Engineer: The target is an HPt domain-containing protein from Gemmatimonadota.

Target sequence: MCQTADEGKSPDELLAEVYREFRDGLARRIDTIRSALERLASAYDAGAADTFYRTAHTLKGTAASFEADELVDPAEGLADLGLRWFEDGDLDPLEVSAAFRHLEELEGAVQRYLERVEGDAVG

Starting minibinder: MSEEEEDISEDIRLLIKLAELFFKIFKILKKGKKNEEEIKKVIRRVSKIFIKFLQNIQEAGDEDFSEEEFEKIVSNPEQLEKLKKWLKKV

Structure prediction before any mutation:
Amino acid sequence: MCQTADEGKSPDELLAEVYREFRDGLARRIDTIRSALERLASAYDAGAADTFYRTAHTLKGTAASFEADELVDPAEGLADLGLRWFEDGDLDPLEVSAAFRHLEELEGAVQRYLERVEGDAVG
Amino acid sequence: MSEEEEDISEDIRLLIKLAELFFKIFKILKKGKKNEEEIKKVIRRVSKIFIKFLQNIQEAGDEDFSEEEFEKIVSNPEQLEKLKKWLKKV
Repeated sequence: MCQTADEGKSPDELLAEVYREFRDGLARRIDTIRSALERLASAYDAGAADTFYRTAHTLKGTAASFEADELVDPAEGLADLGLRWFEDGDLDPLEVSAAFRHLEELEGAVQRYLERVEGDAVG
Repeated sequence: MSEEEEDISEDIRLLIKLAELFFKIFKILKKGKKNEEEIKKVIRRVSKIFIKFLQNIQEAGDEDFSEEEFEKIVSNPEQLEKLKKWLKKV
């Protein structure tokens, strides 16, 4: 009845929690990028450009730490466009179209990454 | 009326979670000596992730934040609480 010690989690379980937190945060980062891009496509906004750039830049810089190298190139493409928009204060419709293509590539890369790390090939 | 939170960026939220998990792993290492080498490998991996993440957020190209300095901070409960408060202050 009276038990001491009660951390039922092993180092392996704690590592899996870190992996899950990265995965959950990854989906939210994609939503943040998409929301900022939709705002930029609708109306010019320096705050949205800053959010778009910073979110893509951080994702590019951390993806390799989680063995998610597939994300690096599309995240870099997004970050490069966001930096230009923030610095120039201006948008080109062709660049917005390119950003939507990079975002589709990022979403596809995320899907492949998640299937790989779940280890569930049924599907 | 919508729920409007998200004052804390996703980057800061992840850093706080990493620091909390690191502290839990370090407590396991202090309590027992079983599998000490495997636990140290996990600690190294988490330290590398945290340091890279922090460097990206600070955008400091030359800032080196050593694994030894990080371990000293998170092994001390008072310094860990200061780090968590600092991260939330943004």

Analyst: All structures and binding effects here are computed predictions, not laboratory measurements.

Engineer: Should K31R, in the binder's first helix, go into the affinity-maturation round?

Analyst: It's optional; predicted binding seems unaffected. Neither lysine nor arginine makes lasting contact with the target from here, and the charge is unchanged. The starting design remains the running best.

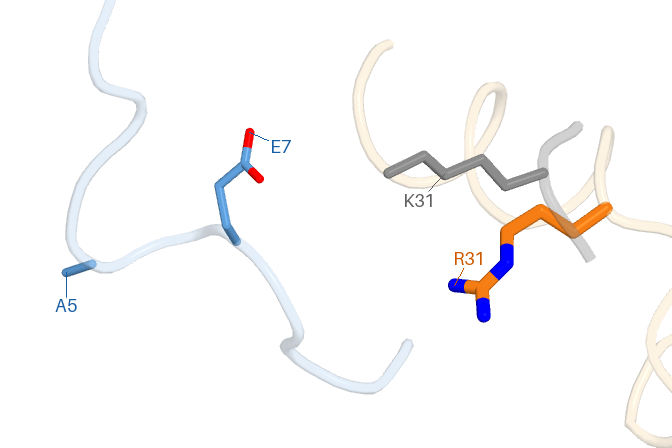
K31R near target Ala5 and Glu7, with the old side chain gray, the new one orange and target residues blue. These views use one predicted model apiece and draw its polar contacts as dashes; the text follows the consensus of the predictions, so the two can differ.

Engineer: Is the K52R mutant, in helix 2, an upgrade or a downgrade?

Analyst: Neither; it's predicted to be a sideways move. Binder Lys52 only grazes target Ser65, and the mutant can't be placed reliably enough to say what arginine does. Lysine stays.

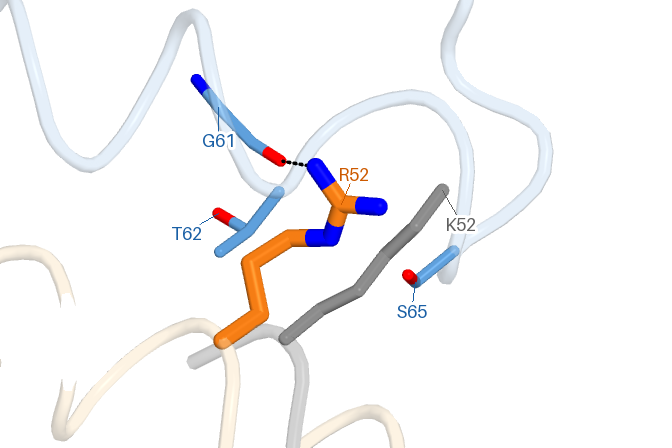
K52R with target Gly61, Thr62 and Ser65.

Engineer: I only have budget for mutants expected to improve binding. Does D11S, in helix 1, qualify?

Analyst: It doesn't; predicted binding goes down. Binder Asp11 forms a salt bridge with target Arg29 and rests against target Thr58. The mutant's placement is uncertain, but neutral serine can't preserve that charge pair, which may explain the loss.

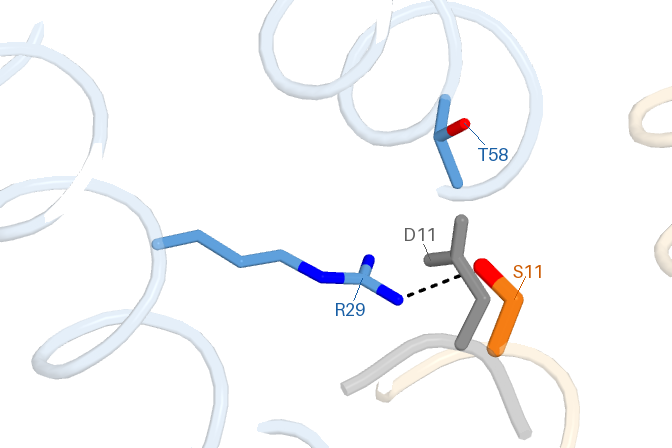
D11S with target Arg29 and Thr58.

Engineer: If I49K were adopted in helix 2, would it be worth keeping?

Analyst: No, modelled binding declines. Binder Ile49 lies against target Ser65 and Phe66. No dependable arrangement emerges for lysine, though burying a charge beside an aromatic ring is plausibly costlier than burying isoleucine.

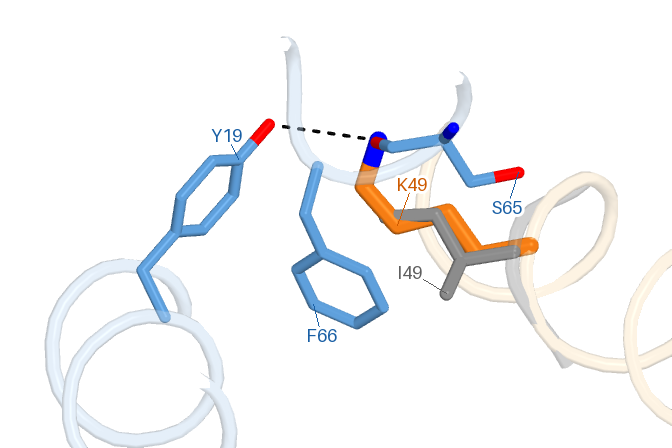
I49K with target Tyr19, Ser65 and Phe66.

Engineer: Does D11P improve recognition of the target?

Analyst: No, predicted recognition worsens, and how this mutant docks is unclear. Like serine, proline removes the charge that pairs with target Arg29. It may also distort binder helix 1, since it lacks the amide hydrogen that helical hydrogen bonds use.

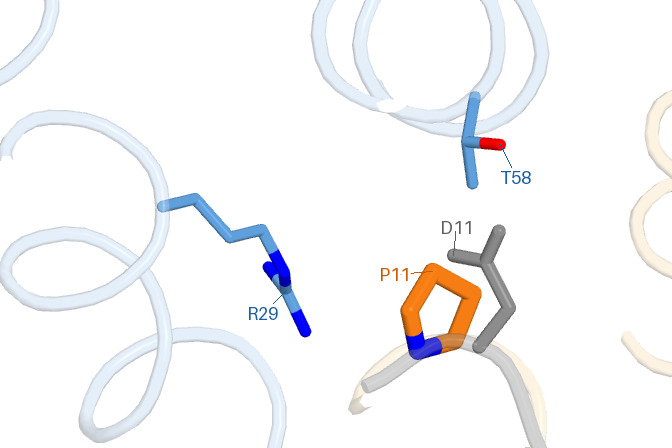
D11P with target Arg29 and Thr58.

Engineer: Should R13Q, in helix 1, go into the maturation round?

Analyst: No; it's predicted to undermine binding. Binder Arg13 sits near target Arg28, so neutral glutamine might be expected to relieve repulsion. The contacts don't explain the decline, and the mutant's position is unresolved.

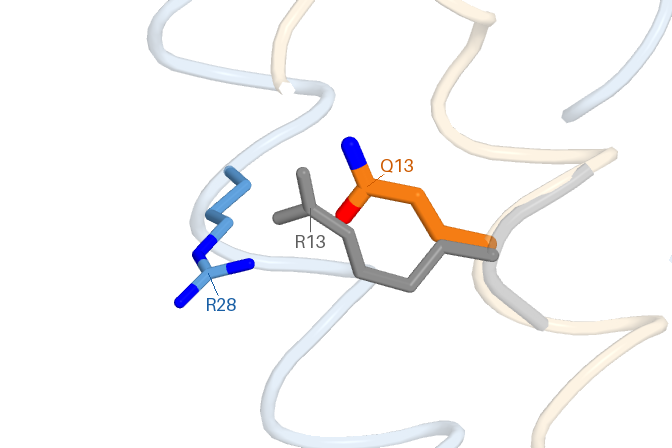
R13Q, overlaid on the earlier design's pose, with target Arg28.

Engineer: Is K27R, further along that helix, an upgrade or a downgrade?

Analyst: Neither; computed binding is about the same. Neither side chain engages the target consistently. Elsewhere, binder Phe53 picks up contact with target Phe66, without evident benefit. The starting design is still the running best.

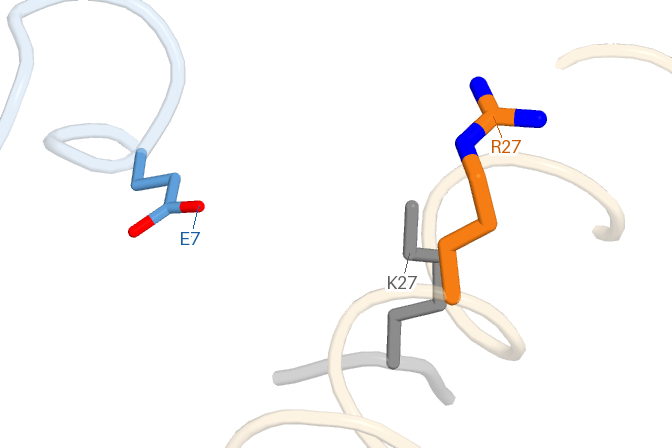
K27R with target Glu7.

Engineer: Does L14M, in the binder's helix 1, earn a place in my budget?

Analyst: It does; predicted binding goes up. Binder Leu14 leans on target Glu21, and methionine keeps that contact while reaching target Phe22 and Phe66. Its longer, flexible chain and polarizable sulfur probably suit those aromatic rings. This mutant becomes the running best.

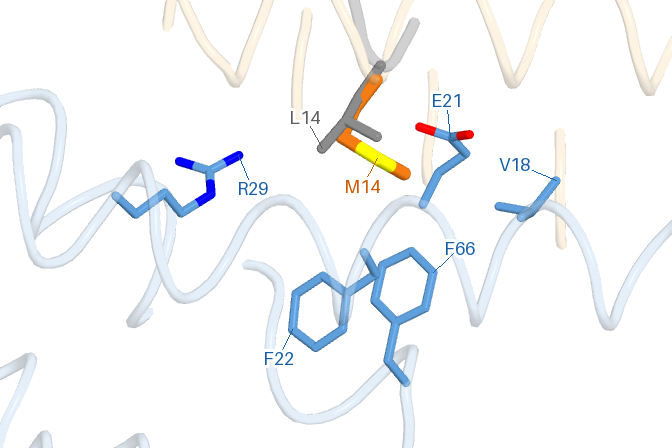
L14M with target Val18, Glu21, Phe22, Arg29 and Phe66.

Engineer: If N56V were added in helix 2, would it be worth keeping?

Analyst: Yes, modelled binding improves greatly. In the running best, binder Asn56 hydrogen-bonds to target His57 and sits against it and Thr58. Valine gives up the hydrogen bond but covers target His57, Thr58, Gly61 and Thr62. Glycine leaves room on a helix surface, and a compact nonpolar group may fill it well.

Elsewhere, binder Lys17 gains a salt bridge with target Glu17, while binder Phe53 leaves target Thr58. The running best now carries L14M and N56V.

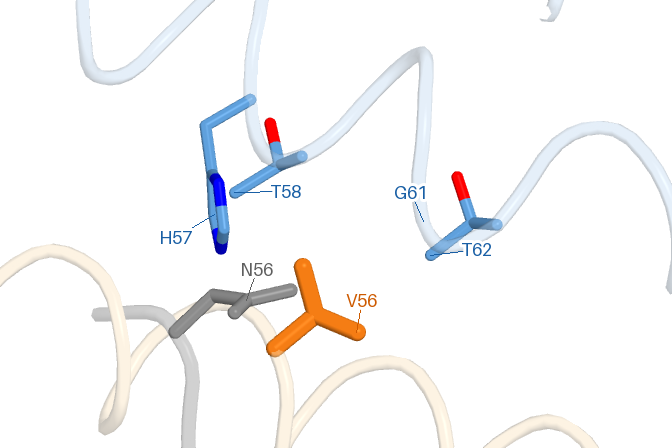
N56V with target His57, Thr58, Gly61 and Thr62.

Engineer: Does K24Y, in helix 1, confer improved recognition?

Analyst: No, predicted recognition worsens sharply. Binder Lys24 forms a salt bridge with target Asp6 and touches target Leu14. Tyrosine still meets that leucine, lies against target loop residues Asp6 and Lys9, and hydrogen-bonds to the Asp6 backbone, but the charge pair is gone.

Binder Glu38 and Phe53 gain contact with target Pro11 and Thr58, respectively, while binder Met14, Val56 and Ala60 lose target Phe22, Thr62 and Arg54. The bulky ring may engage the loop at the expense of the wider fit.

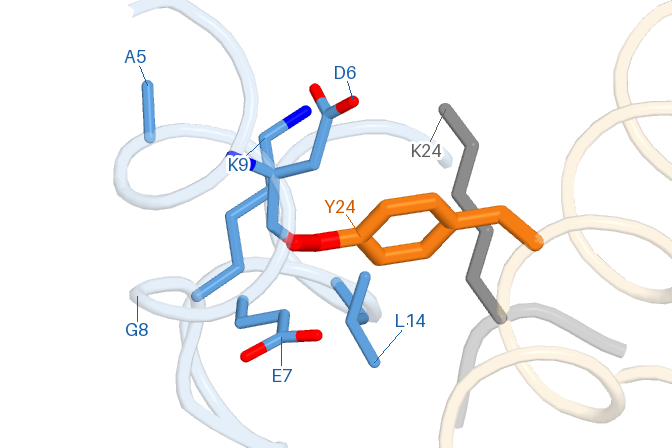
K24Y with target residues including Asp6, Lys9 and Leu14.

Engineer: Should F53L, in helix 2, go forward for maturation?

Analyst: No; it's predicted to undermine binding severely. Binder Phe53 spans target Thr62 and Phe66, whereas leucine reaches only Thr62, suggesting that the ring's size or aromatic character matters. Binder Lys17 also loses its salt bridge with target Glu17, and binder Ala60 parts from target Arg54 and His57.

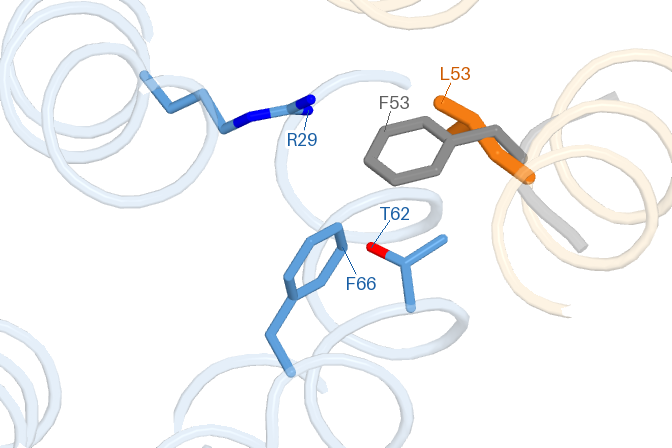
F53L with target Arg29, Thr62 and Phe66.

Engineer: Is the D11I mutant an upgrade or a downgrade?

Analyst: A large predicted downgrade. In the running best, binder Asp11 pairs with target Arg29 and also hydrogen-bonds to target Thr58. Isoleucine's side chain can do neither. The mutant's docking is uncertain, but the missing carboxylate is a likely cause shared with the serine and proline swaps.

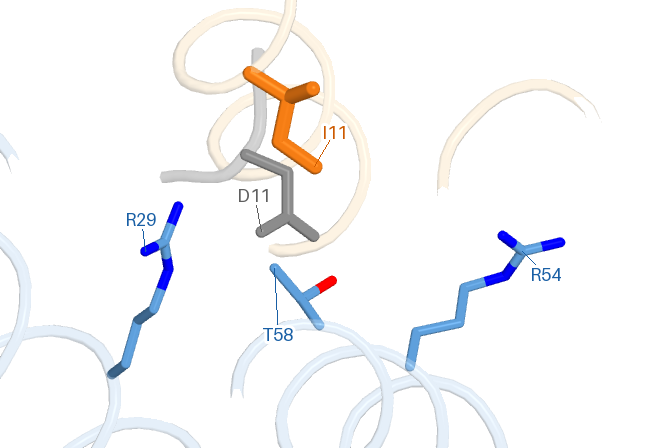
D11I with target Arg29, Arg54 and Thr58.

Engineer: Does L21R, in helix 1, qualify for my budget?

Analyst: It qualifies; computed binding goes up. Binder Leu21 nestles against target Leu14 and Val18. Arginine keeps both contacts and adds packing and a salt bridge with target Glu17, which binder Lys17 relinquishes. Its hydrocarbon stem probably stands in for leucine while its charged tip reaches the acid. L21R joins L14M and N56V in the running best.

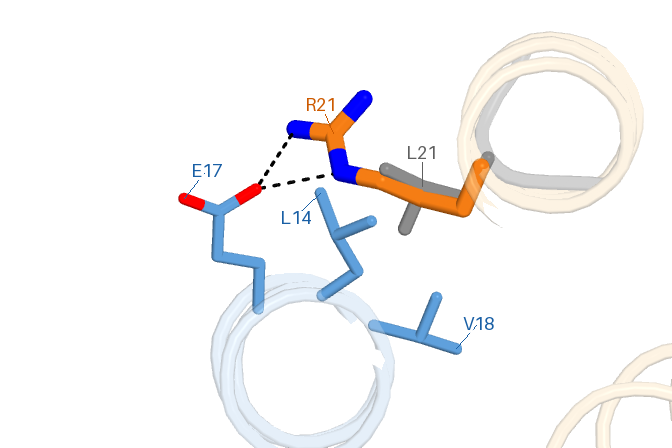
L21R with target Leu14, Glu17 and Val18.

Engineer: Would E4P, in the loop at the binder's N-terminus, be worth keeping?

Analyst: No, predicted binding declines. Neither residue has a persistent target partner. Binder Arg45 gains a hydrogen bond to the target Ser65 backbone and binder Phe53 meets target Thr58, while binder Ala60 loses target His57. These mixed shifts offer no clear explanation.

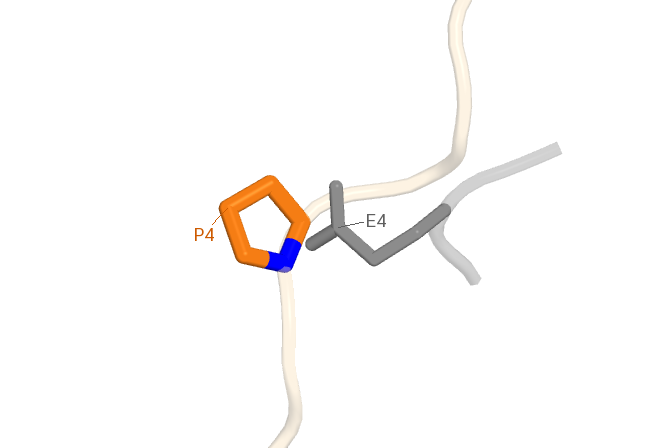
E4P, with the old binder overlaid on the new pose and no target residue near enough to draw.

Engineer: Does E67K, in the binder's third helix, improve recognition?

Analyst: No, modelled recognition worsens, although neither side chain holds on to the target. Binder Glu10 and Asn35 gain target Gly25 and Pro11, binder Ile28 shifts from target Pro11 to Leu14, and binder Leu18 and Lys24 lose target Val18 and Leu14. Why reversing this charge has that effect is unclear.

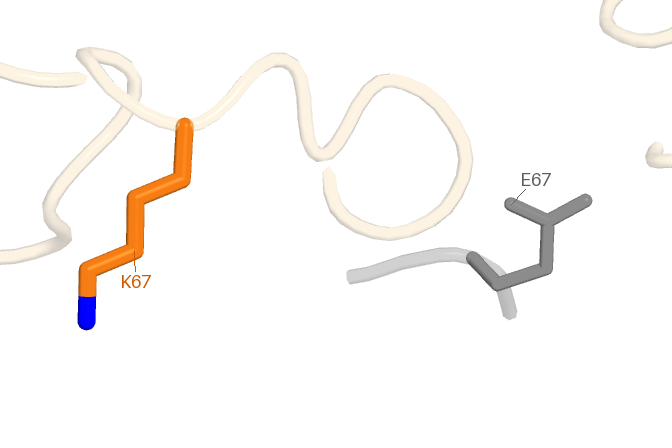
E67K, with the old binder superimposed on the new pose and no target residue within drawing range.

Engineer: Should K24Y go into the maturation round now that the binder has Arg21?

Analyst: No; it's again predicted to undermine binding badly. Here binder Lys24 touches target Leu14 without the Asp6 salt bridge. Tyrosine trades that contact for target Asp6, and binder Ile28 loses target Pro11. A broken salt bridge therefore can't explain both results; a poorly accommodated ring could.

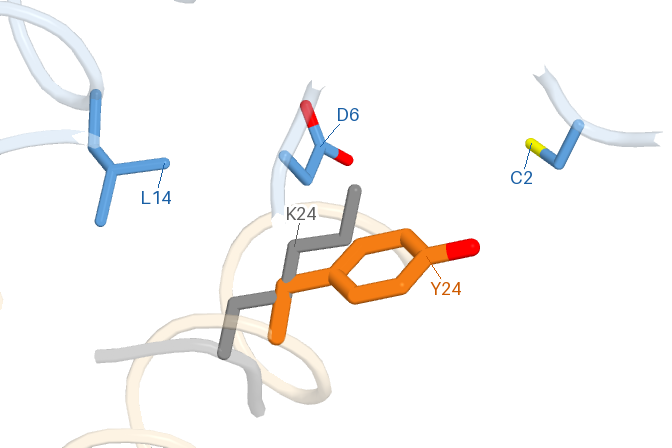
K24Y with target Cys2, Asp6 and Leu14.

Engineer: Is V46A, in helix 2, an upgrade or a downgrade?

Analyst: A steep downgrade in predicted binding. Valine and alanine both merely brush target Leu15. Binder Phe53 gains target Thr58, binder Glu59 hydrogen-bonds to target Tyr53, and binder Ala60 loses target His57. That hardly accounts for so large a drop. Valine may support the binder's own packing, but that is conjecture.

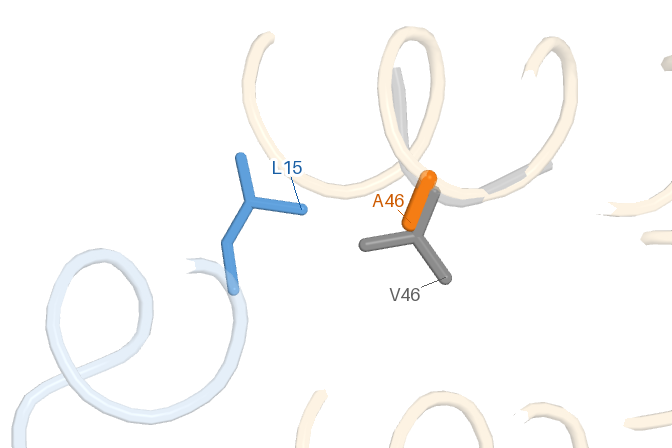
V46A with target Leu15.

Engineer: Which design comes out best overall?

Analyst: The one carrying L14M, L21R and N56V. It's predicted to bind far better than the start, with a confidently modelled interface.

Final sequence: MSEEEEDISEDIRMLIKLAERFFKIFKILKKGKKNEEEIKKVIRRVSKIFIKFLQVIQEAGDEDFSEEEFEKIVSNPEQLEKLKKWLKKV

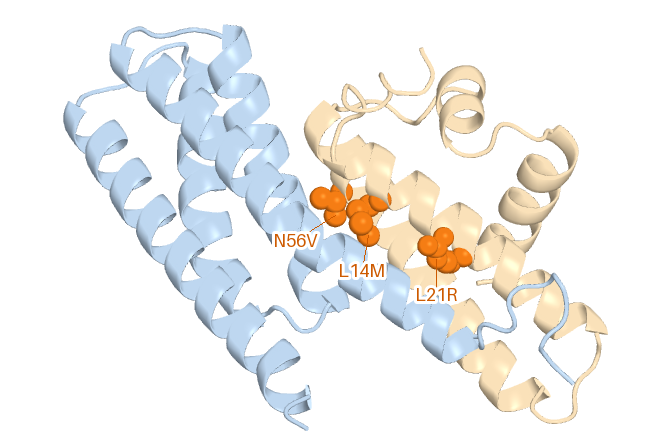
The final complex, with the target pale blue, the binder pale orange and the L14M, L21R and N56V side chains as orange spheres.

Engineer: What does this target want from a binder?

Analyst: The predictions favor nonpolar packing flanked by complementary charges, supplied by binder helices 1 and 2. On helix 1, that means an acidic Asp11 for target Arg29 and Thr58, a flexible, hydrophobic Met14 for target Phe22 and Phe66, and a long, positive Arg21 that crosses target Leu14 and Val18 and pairs with Glu17. On helix 2, they favor a nonpolar Ile49 and an aromatic Phe53 against target Phe66, plus a compact, hydrophobic Val56 over target Thr58, Gly61 and Thr62.

They disfavor removing the acid at binder position 11, or placing tyrosine at 24, lysine at 49 or leucine at 53. They also favor retaining binder Glu4, Arg13, Val46 and Glu67, where the tested swaps lower predicted binding even though the original residues show little or no helpful contact with the target.